Scientist: The target is dUTP diphosphatase from Candidatus Scalindua sp.: MSLLKIRIRDCNALTREKYKEQIKNRDRMDAGFDLYLPDTHIVKKLTTSHTLDHKVQIEYFRNELEKAAPGLSAIRGLKPTPSYILMIPRSSISKTSLRLSNSIGLIDSGYRGNLMAKVDNLGSGKEVRMGTALFQLIVGENCDVQIVEELSESNRGSGGFGSTGNTL

The starting design is a 67-residue minibinder: DEIVTIDLSTARGRELFRMLQLASLYSLRSYELEVREVPRPGLPPATVYEISRRDFEEARRIYRANQ

The two are predicted to dock like this:
Amino acid sequence: MSLLKIRIRDCNALTREKYKEQIKNRDRMDAGFDLYLPDTHIVKKLTTSHTLDHKVQIEYFRNELEKAAPGLSAIRGLKPTPSYILMIPRSSISKTSLRLSNSIGLIDSGYRGNLMAKVDNLGSGKEVRMGTALFQLIVGENCDVQIVEELSESNRGSGGFGSTGNTL
Amino acid sequence: DEIVTIDLSTARGRELFRMLQLASLYSLRSYELEVREVPRPGLPPATVYEISRRDFEEARRIYRANQ
């Protein structure tokens, strides 16, 4: 059992409605959660490392059934645990000349920045239209998804956040 | 004092356990569970969790608020 919190307020209304529709229609057996591009991109011929900014931020939690106390083997703690998550291309990317530059995107549990995909274009100039989904998060089966207004802080203190200065 | 029993061998018990998992995730709270394996004639033992009524009722309230 897991929970994905997603902050979509920086997206346009069309993109926000796509996320609401996906969440409403999700099957609990769906292991992937699609990300939608909020802007149209022109990716020039043979460009490497072009940034596709989804303008969403996430937190991912798993339930762990941990040992609550040493020596009390019958007692378990049901605990929400912050976790990393992976971003991978959707299968539809194979029909395009675009490829994810780093093969798999690792999103650490403390990262509060925008989800960005860097792509290489192996072919002619490509228009990627607003609302296109080329990438997905591997949320695993039985993941609930919640749209949130704000995410938690990325460290234990009241201090700093992840690498991007444009997040909370 | 009071204990709520959640028997994972039953559909209702699995539903209640799912509710506890989601309530924990929604609230970022941990719940203390006691686990037991209960023998069954001709079947694998049933996994049974026990939780305080206080924690169960809190989890139920949190779950309902997030539906």

Where do they meet?

Colleague: The binder's second strand pairs with the backbone of target Ala74, Arg76 and Leu78. Its first helix and the following loop cover a mostly strand-built surface that includes target Met1, Leu3, Phe61, Asn63 and Pro80. All structures and binding effects here are computed, not measured. Each step is compared with the reference, the best design so far.

Scientist: Binder Leu22 touches target Met1, while binder Leu25 nestles among target Met1, Ser2, Leu3, Phe61, Arg62, Asn63 and Pro80. Which way does L22I/L25T move binding?

Colleague: Sharply downward in the prediction, with no reliable bound structure. Both new side chains branch near the backbone, which helices tolerate poorly, and threonine is smaller and more polar than leucine. Either mutation could be responsible.

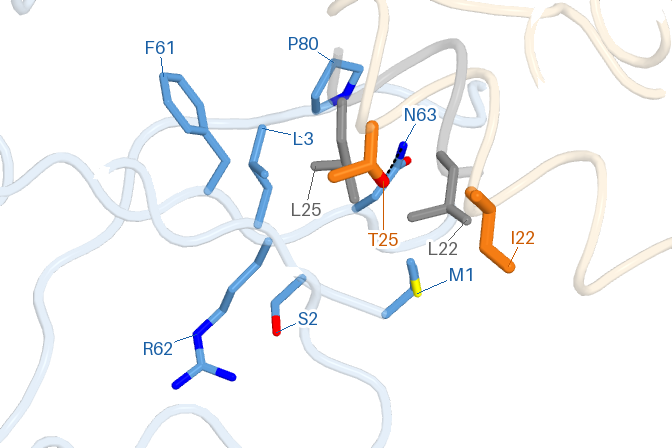
L22I/L25T, with old side chains gray, new ones orange, and target residues including Met1, Leu3, Phe61 and Pro80 blue. The close-ups each come from a single predicted structure, whose polar contacts are dashed; only those that persist from model to model count as bonds in the text.

Scientist: Binder Tyr26 touches target Leu3 and Gln146 and hydrogen-bonds to Asp144; binder Tyr31 pairs with target Leu78. Is Y26L/Y31V favourable?

Colleague: Unfavourable, as modelled. Val31 keeps the backbone pairing and adds packing against target Leu78 and Leu168. Leu26 keeps its packing but cannot bond to Asp144, a loss that may outweigh the gains.

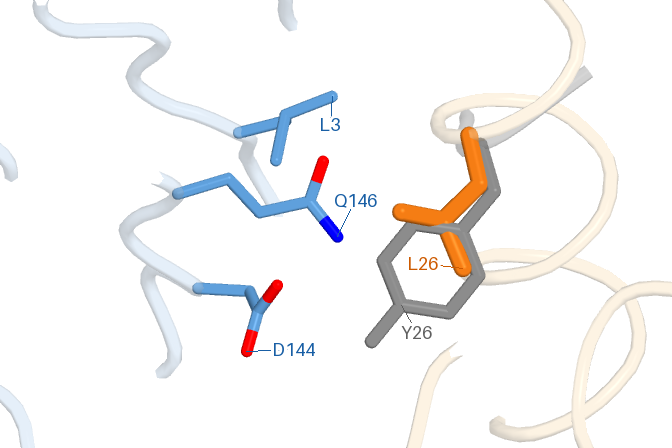
Y26L beside target Leu3, Asp144 and Gln146.

Scientist: Binder Leu28, in the loop, rests against target Phe61 and Pro80. Does changing it along with the Met1 contact, in L22I/L28A, hurt binding?

Colleague: Yes, the predicted loss is large, and the binder cannot be placed with confidence. Alanine probably covers that hydrophobic patch poorly. L22I is also suspect, appearing in both collapses, but its effect is not isolated.

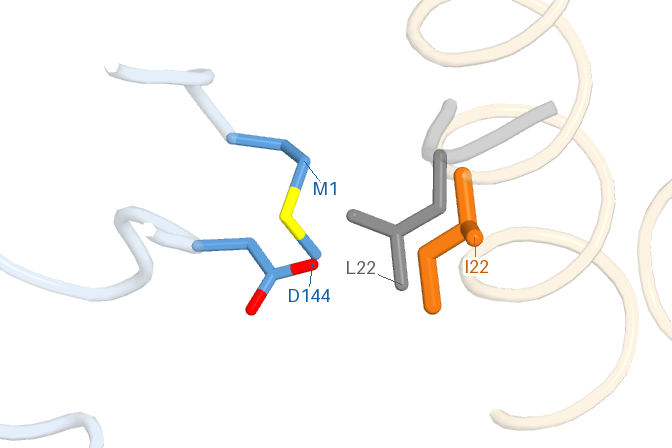
L22I with target Met1 and Asp144.

Scientist: Binder Ser30, also in the loop, touches target Lys79. In which direction does S30T shift binding?

Colleague: Upward: predicted binding improves, and this becomes the reference. Threonine reaches target Gly77 as well as Lys79, and binder Ser24 gains a hydrogen bond to the backbone of target Leu78. The extra methyl group may seat the loop more snugly.

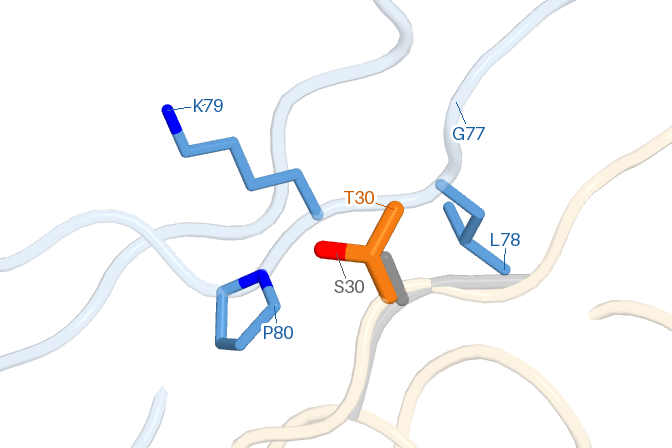
S30T with target Gly77, Leu78, Lys79 and Pro80.

Scientist: In the first helix, binder Gln21 lies against target Met1, Asn63 and Leu78. Is Q21V favourable or unfavourable?

Colleague: Unfavourable in the prediction. Valine touches the same residues, but binder Leu25 loses target Met1 and binder Glu32 loses target Ile75. A short, branched side chain may subtly shift the helix.

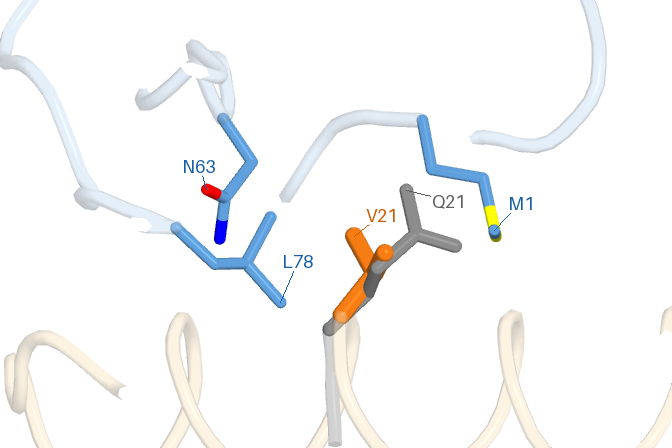
Q21V among target Met1, Asn63 and Leu78.

Scientist: Y26R/L28D puts charges where the binder meets target Asp144 and the Phe61–Pro80 patch. Does it hurt?

Colleague: Yes, it hurts modelled binding. Arg26 forms a salt bridge with Asp144 but gives up packing on target Leu3 and Gln146, while Asp28 only grazes Pro80. The charge pair apparently cannot repay the lost packing.

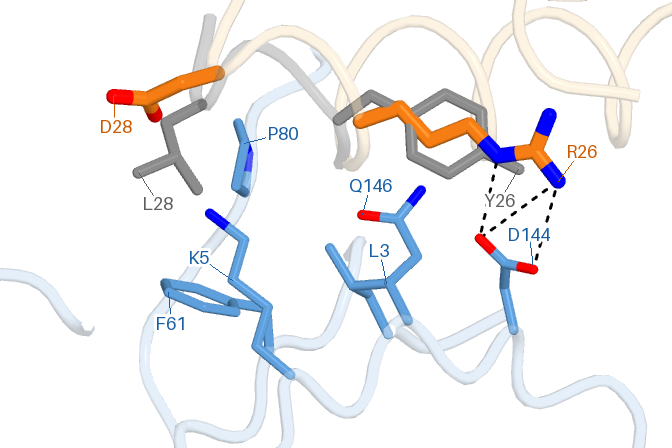
Y26R/L28D with target Leu3, Phe61, Pro80, Asp144 and Gln146.

Scientist: Binder Thr5, in the first strand, has no stable target contact; Glu34, in the second, touches target Ala74. Where does T5A/E34V take binding?

Colleague: Upward, by the prediction, so both join S30T in the reference. Ala5 still has no lasting contact, and Val34 merely brushes target Ala74 and Ile75. The contacts do not explain the gain.

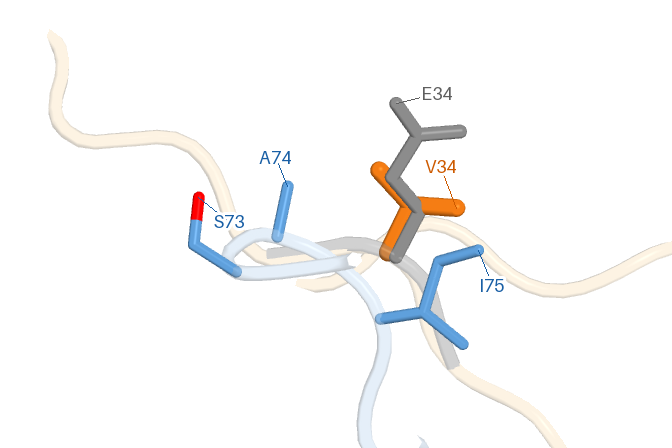
E34V near target Ser73, Ala74 and Ile75.

Scientist: Binder Leu33 pairs with the backbone of target Arg76 and leans on Leu78. Is L33I favourable?

Colleague: It is predicted to be unfavourable. The backbone bond survives, but the Leu78 packing goes, and binder Val35 stops packing against target Ala74. The two side chains are isomers, so shape seems to matter here.

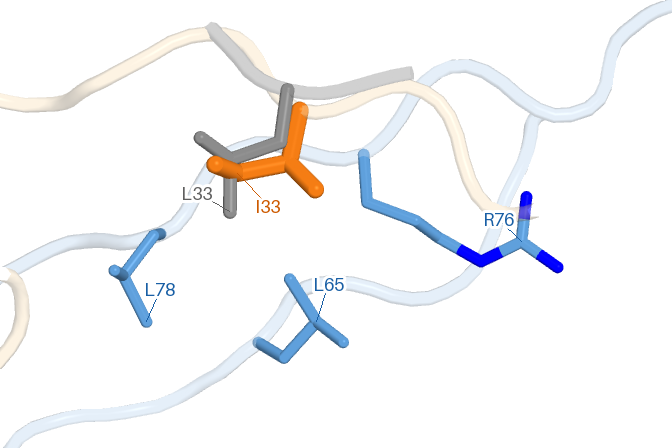
L33I with target Leu65, Arg76 and Leu78.

Scientist: Binder Arg18 and Leu22 both touch target Met1, and the arginine sits near the like charge of target Arg28. Does R18K/L22F hurt?

Colleague: Yes, computed binding weakens. Lys18 retains both the contact and the nearby like charge. Phe22 leaves Met1 and skims target Asp144 and Gln146, while binder Tyr26 loses target Leu3 and Asp144. The new ring may crowd the tyrosine aside.

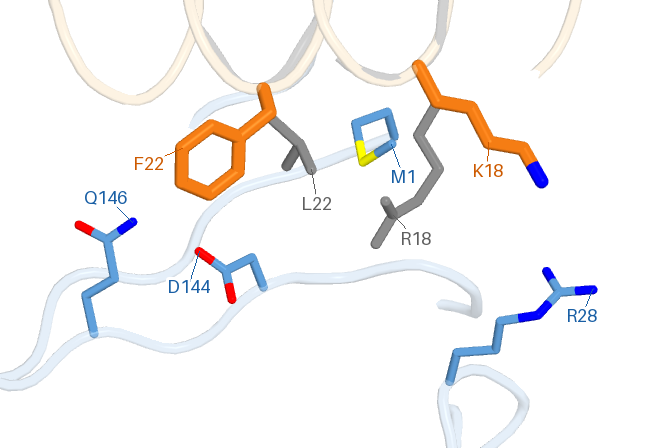
R18K/L22F with target Met1, Arg28, Asp144 and Gln146.

Scientist: Binder Leu20 in the helix and Arg29 in the loop only graze target Leu78, the arginine also brushing Pro80. Which way does binding go with L20F/R29F?

Colleague: Downward, as modelled. Binder Phe20 and Phe17 now lie against Leu78, Phe29 remains peripheral, and binder Val35 loses its packing with target Ala74. Added bulk may disturb the fit further along the strand.

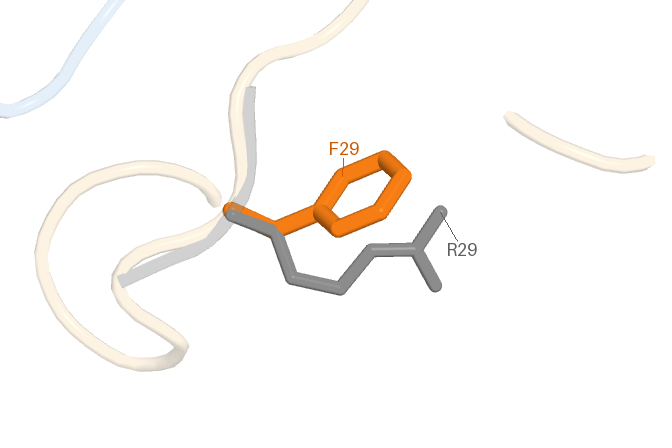
R29F, with no target residue close enough to be drawn.

Scientist: Binder Val35 pairs with the backbone of target Ala74 and packs against Ala74 and Arg76. Is V35S favourable?

Colleague: Unfavourable, the prediction says. Serine keeps the pairing and adds a hydrogen bond to the Ala74 backbone, but loses the packing. Nonpolar contact appears more valuable here than a bond that must compete with water.

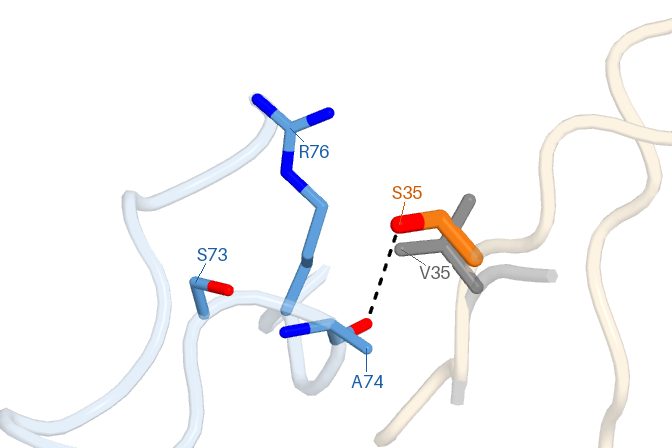
V35S beside target Ser73, Ala74 and Arg76.

Scientist: L28N/Y31F changes the binder leucine on target Phe61 and Pro80, and the tyrosine paired with target Leu78. Does binding suffer?

Colleague: Yes, it is expected to. Phe31 preserves the backbone bond, whereas Asn28 keeps Pro80 but loses Phe61. Uncovering that ring is a plausible cost, though the mutations are not separated.

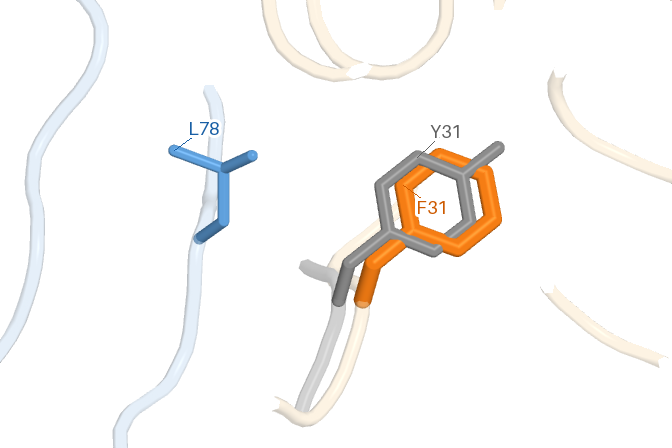
Y31F with target Leu78.

Scientist: Binder Tyr26 now touches target Leu3, Asp144 and Gln146, with a hydrogen bond to Asp144. What direction does Y26F alone give?

Colleague: Downward: predicted binding deteriorates. The ring still meets Leu3 and Asp144, but the hydrogen bond and the Gln146 contact disappear. Only the hydroxyl is removed, which suggests that its bond to the carboxylate contributes.

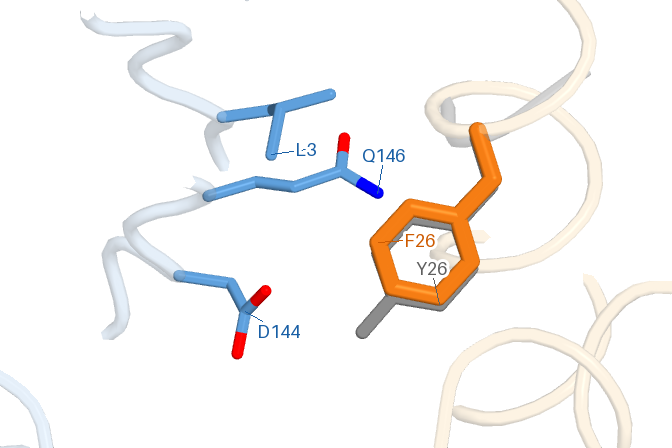
Y26F with target Leu3, Asp144 and Gln146.

Scientist: Binder Tyr49, in the third strand, rests on target Leu65. Is Y49F favourable or unfavourable?

Colleague: Unfavourable, as computed, although the Leu65 contact remains. Elsewhere, binder Phe17 gains target Leu78 and binder Ser24 bonds to target Asn63, while binder Tyr26 and Val35 lose some packing. These mixed shifts offer no clear explanation.

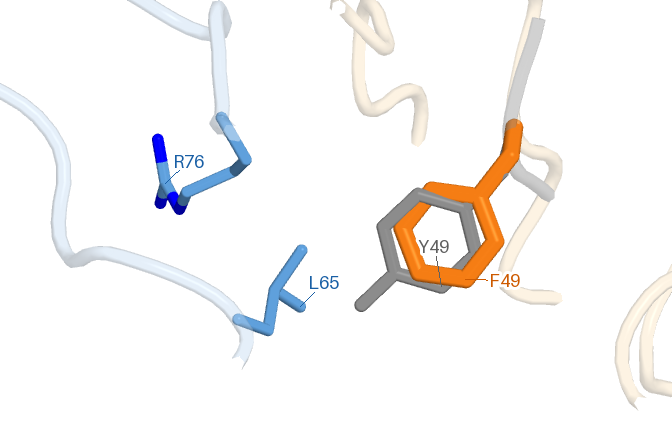
Y49F near target Leu65 and Arg76.

Scientist: Binder Arg29 skims target Leu78 and Pro80, and binder Glu32, on the pairing strand, touches target Ile75. Does R29K/E32F hurt?

Colleague: No, it helps predicted binding, and both mutations enter the reference. Lys29 stays peripheral, while Phe32 trades Ile75 for target Ala68 and Gly77. Such small residues plausibly leave room for a ring to lie close, though a contribution from the lysine cannot be excluded.

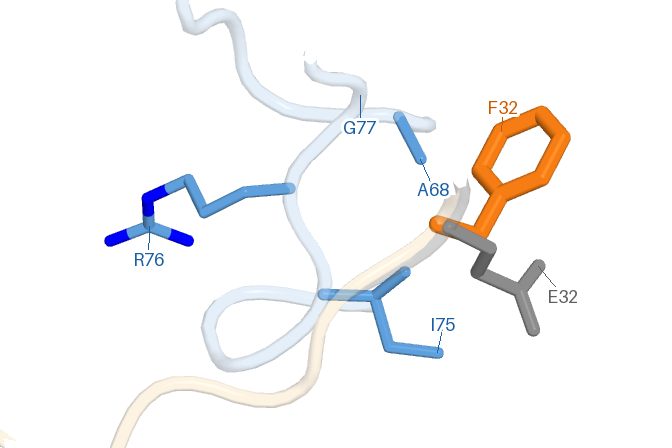
E32F with target Ala68, Ile75, Arg76 and Gly77.

Scientist: Binder Gln21 now hydrogen-bonds to target Asn63 besides touching Met1 and Leu78, and binder Tyr26 still bonds to target Asp144. Which way does Q21R/Y26F move binding?

Colleague: Steeply downward in the prediction. Arg21 reproduces the glutamine's contacts, but Phe26 loses the Asp144 bond and target Leu3, and binder Leu33 comes off target Leu78. The missing hydroxyl probably accounts for part of the drop; the arginine's share is unclear.

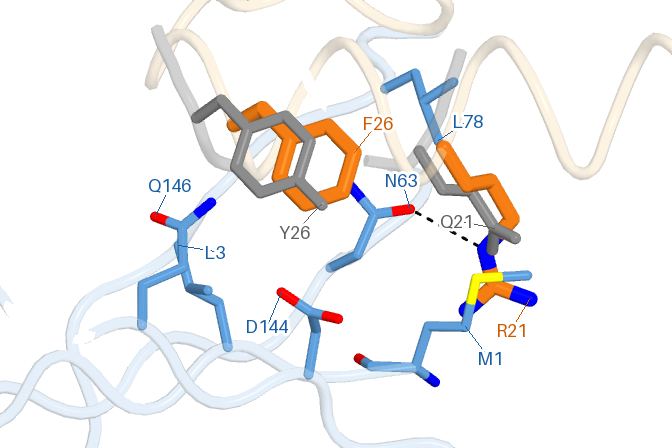
Q21R/Y26F with target Met1, Leu3, Asn63, Leu78, Asp144 and Gln146.

Scientist: Binder Phe17, in the first helix, lightly touches target Leu65 and Leu78. Is F17L/Y26F, which also replaces the tyrosine bonded to target Asp144, favourable?

Colleague: Strongly unfavourable, as modelled. Leu17 makes no lasting contact, Phe26 packs without the hydrogen bond, and binder Leu33 again loses target Leu78. The drop exceeds that for Y26F alone, hinting that Phe17 supports nearby packing, although the reference has since changed.

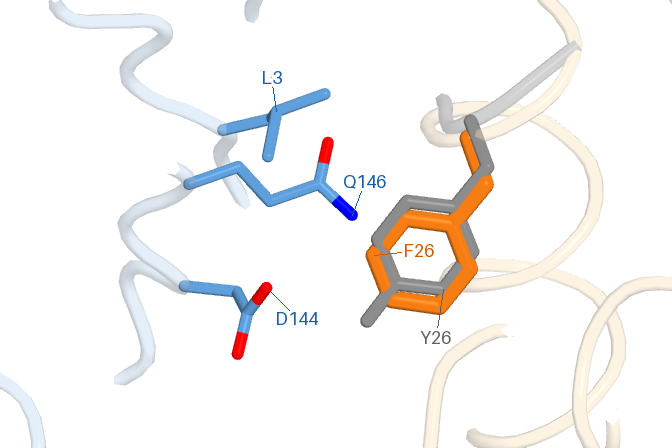
Y26F beside target Leu3, Asp144 and Gln146.

Scientist: Which design is best overall?

Colleague: The one carrying T5A/R29K/S30T/E32F/E34V. It is predicted to bind far better than the start, with a confidently modelled interface: DEIVAIDLSTARGRELFRMLQLASLYSLKTYFLVVREVPRPGLPPATVYEISRRDFEEARRIYRANQ

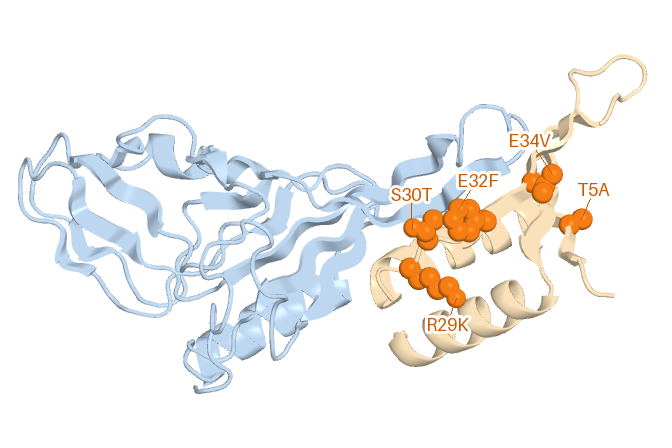
The whole final complex, with the target pale blue, the binder pale orange, and side chains that differ from the start as orange spheres.

Scientist: So what does this target want from a binder?

Colleague: The predictions favour a strand paired with target Ala74, Arg76 and Leu78, backed by well-fitting nonpolar side chains. On the binder, that means leucine at 33, valine at 35 and probably phenylalanine at 32, with threonine at 30 in the preceding loop. Keeping the backbone bonds alone does not preserve predicted binding.

In the binder's helix and loop, they favour keeping Gln21 beside target Asn63, and leucines at 22, 25 and 28 over target Met1, Leu3, Phe61 and Pro80, although the evidence for those leucines comes only from paired mutations. Binder position 26 prefers tyrosine, which combines ring packing with a hydrogen bond to target Asp144. Tyrosine also beats phenylalanine at binder position 49, for less evident reasons.

The predictions argue against shrinking the hydrophobic contacts or making them polar, putting side chains branched near the backbone on the helix's binding face, and giving up packing for a new salt bridge or hydrogen bond.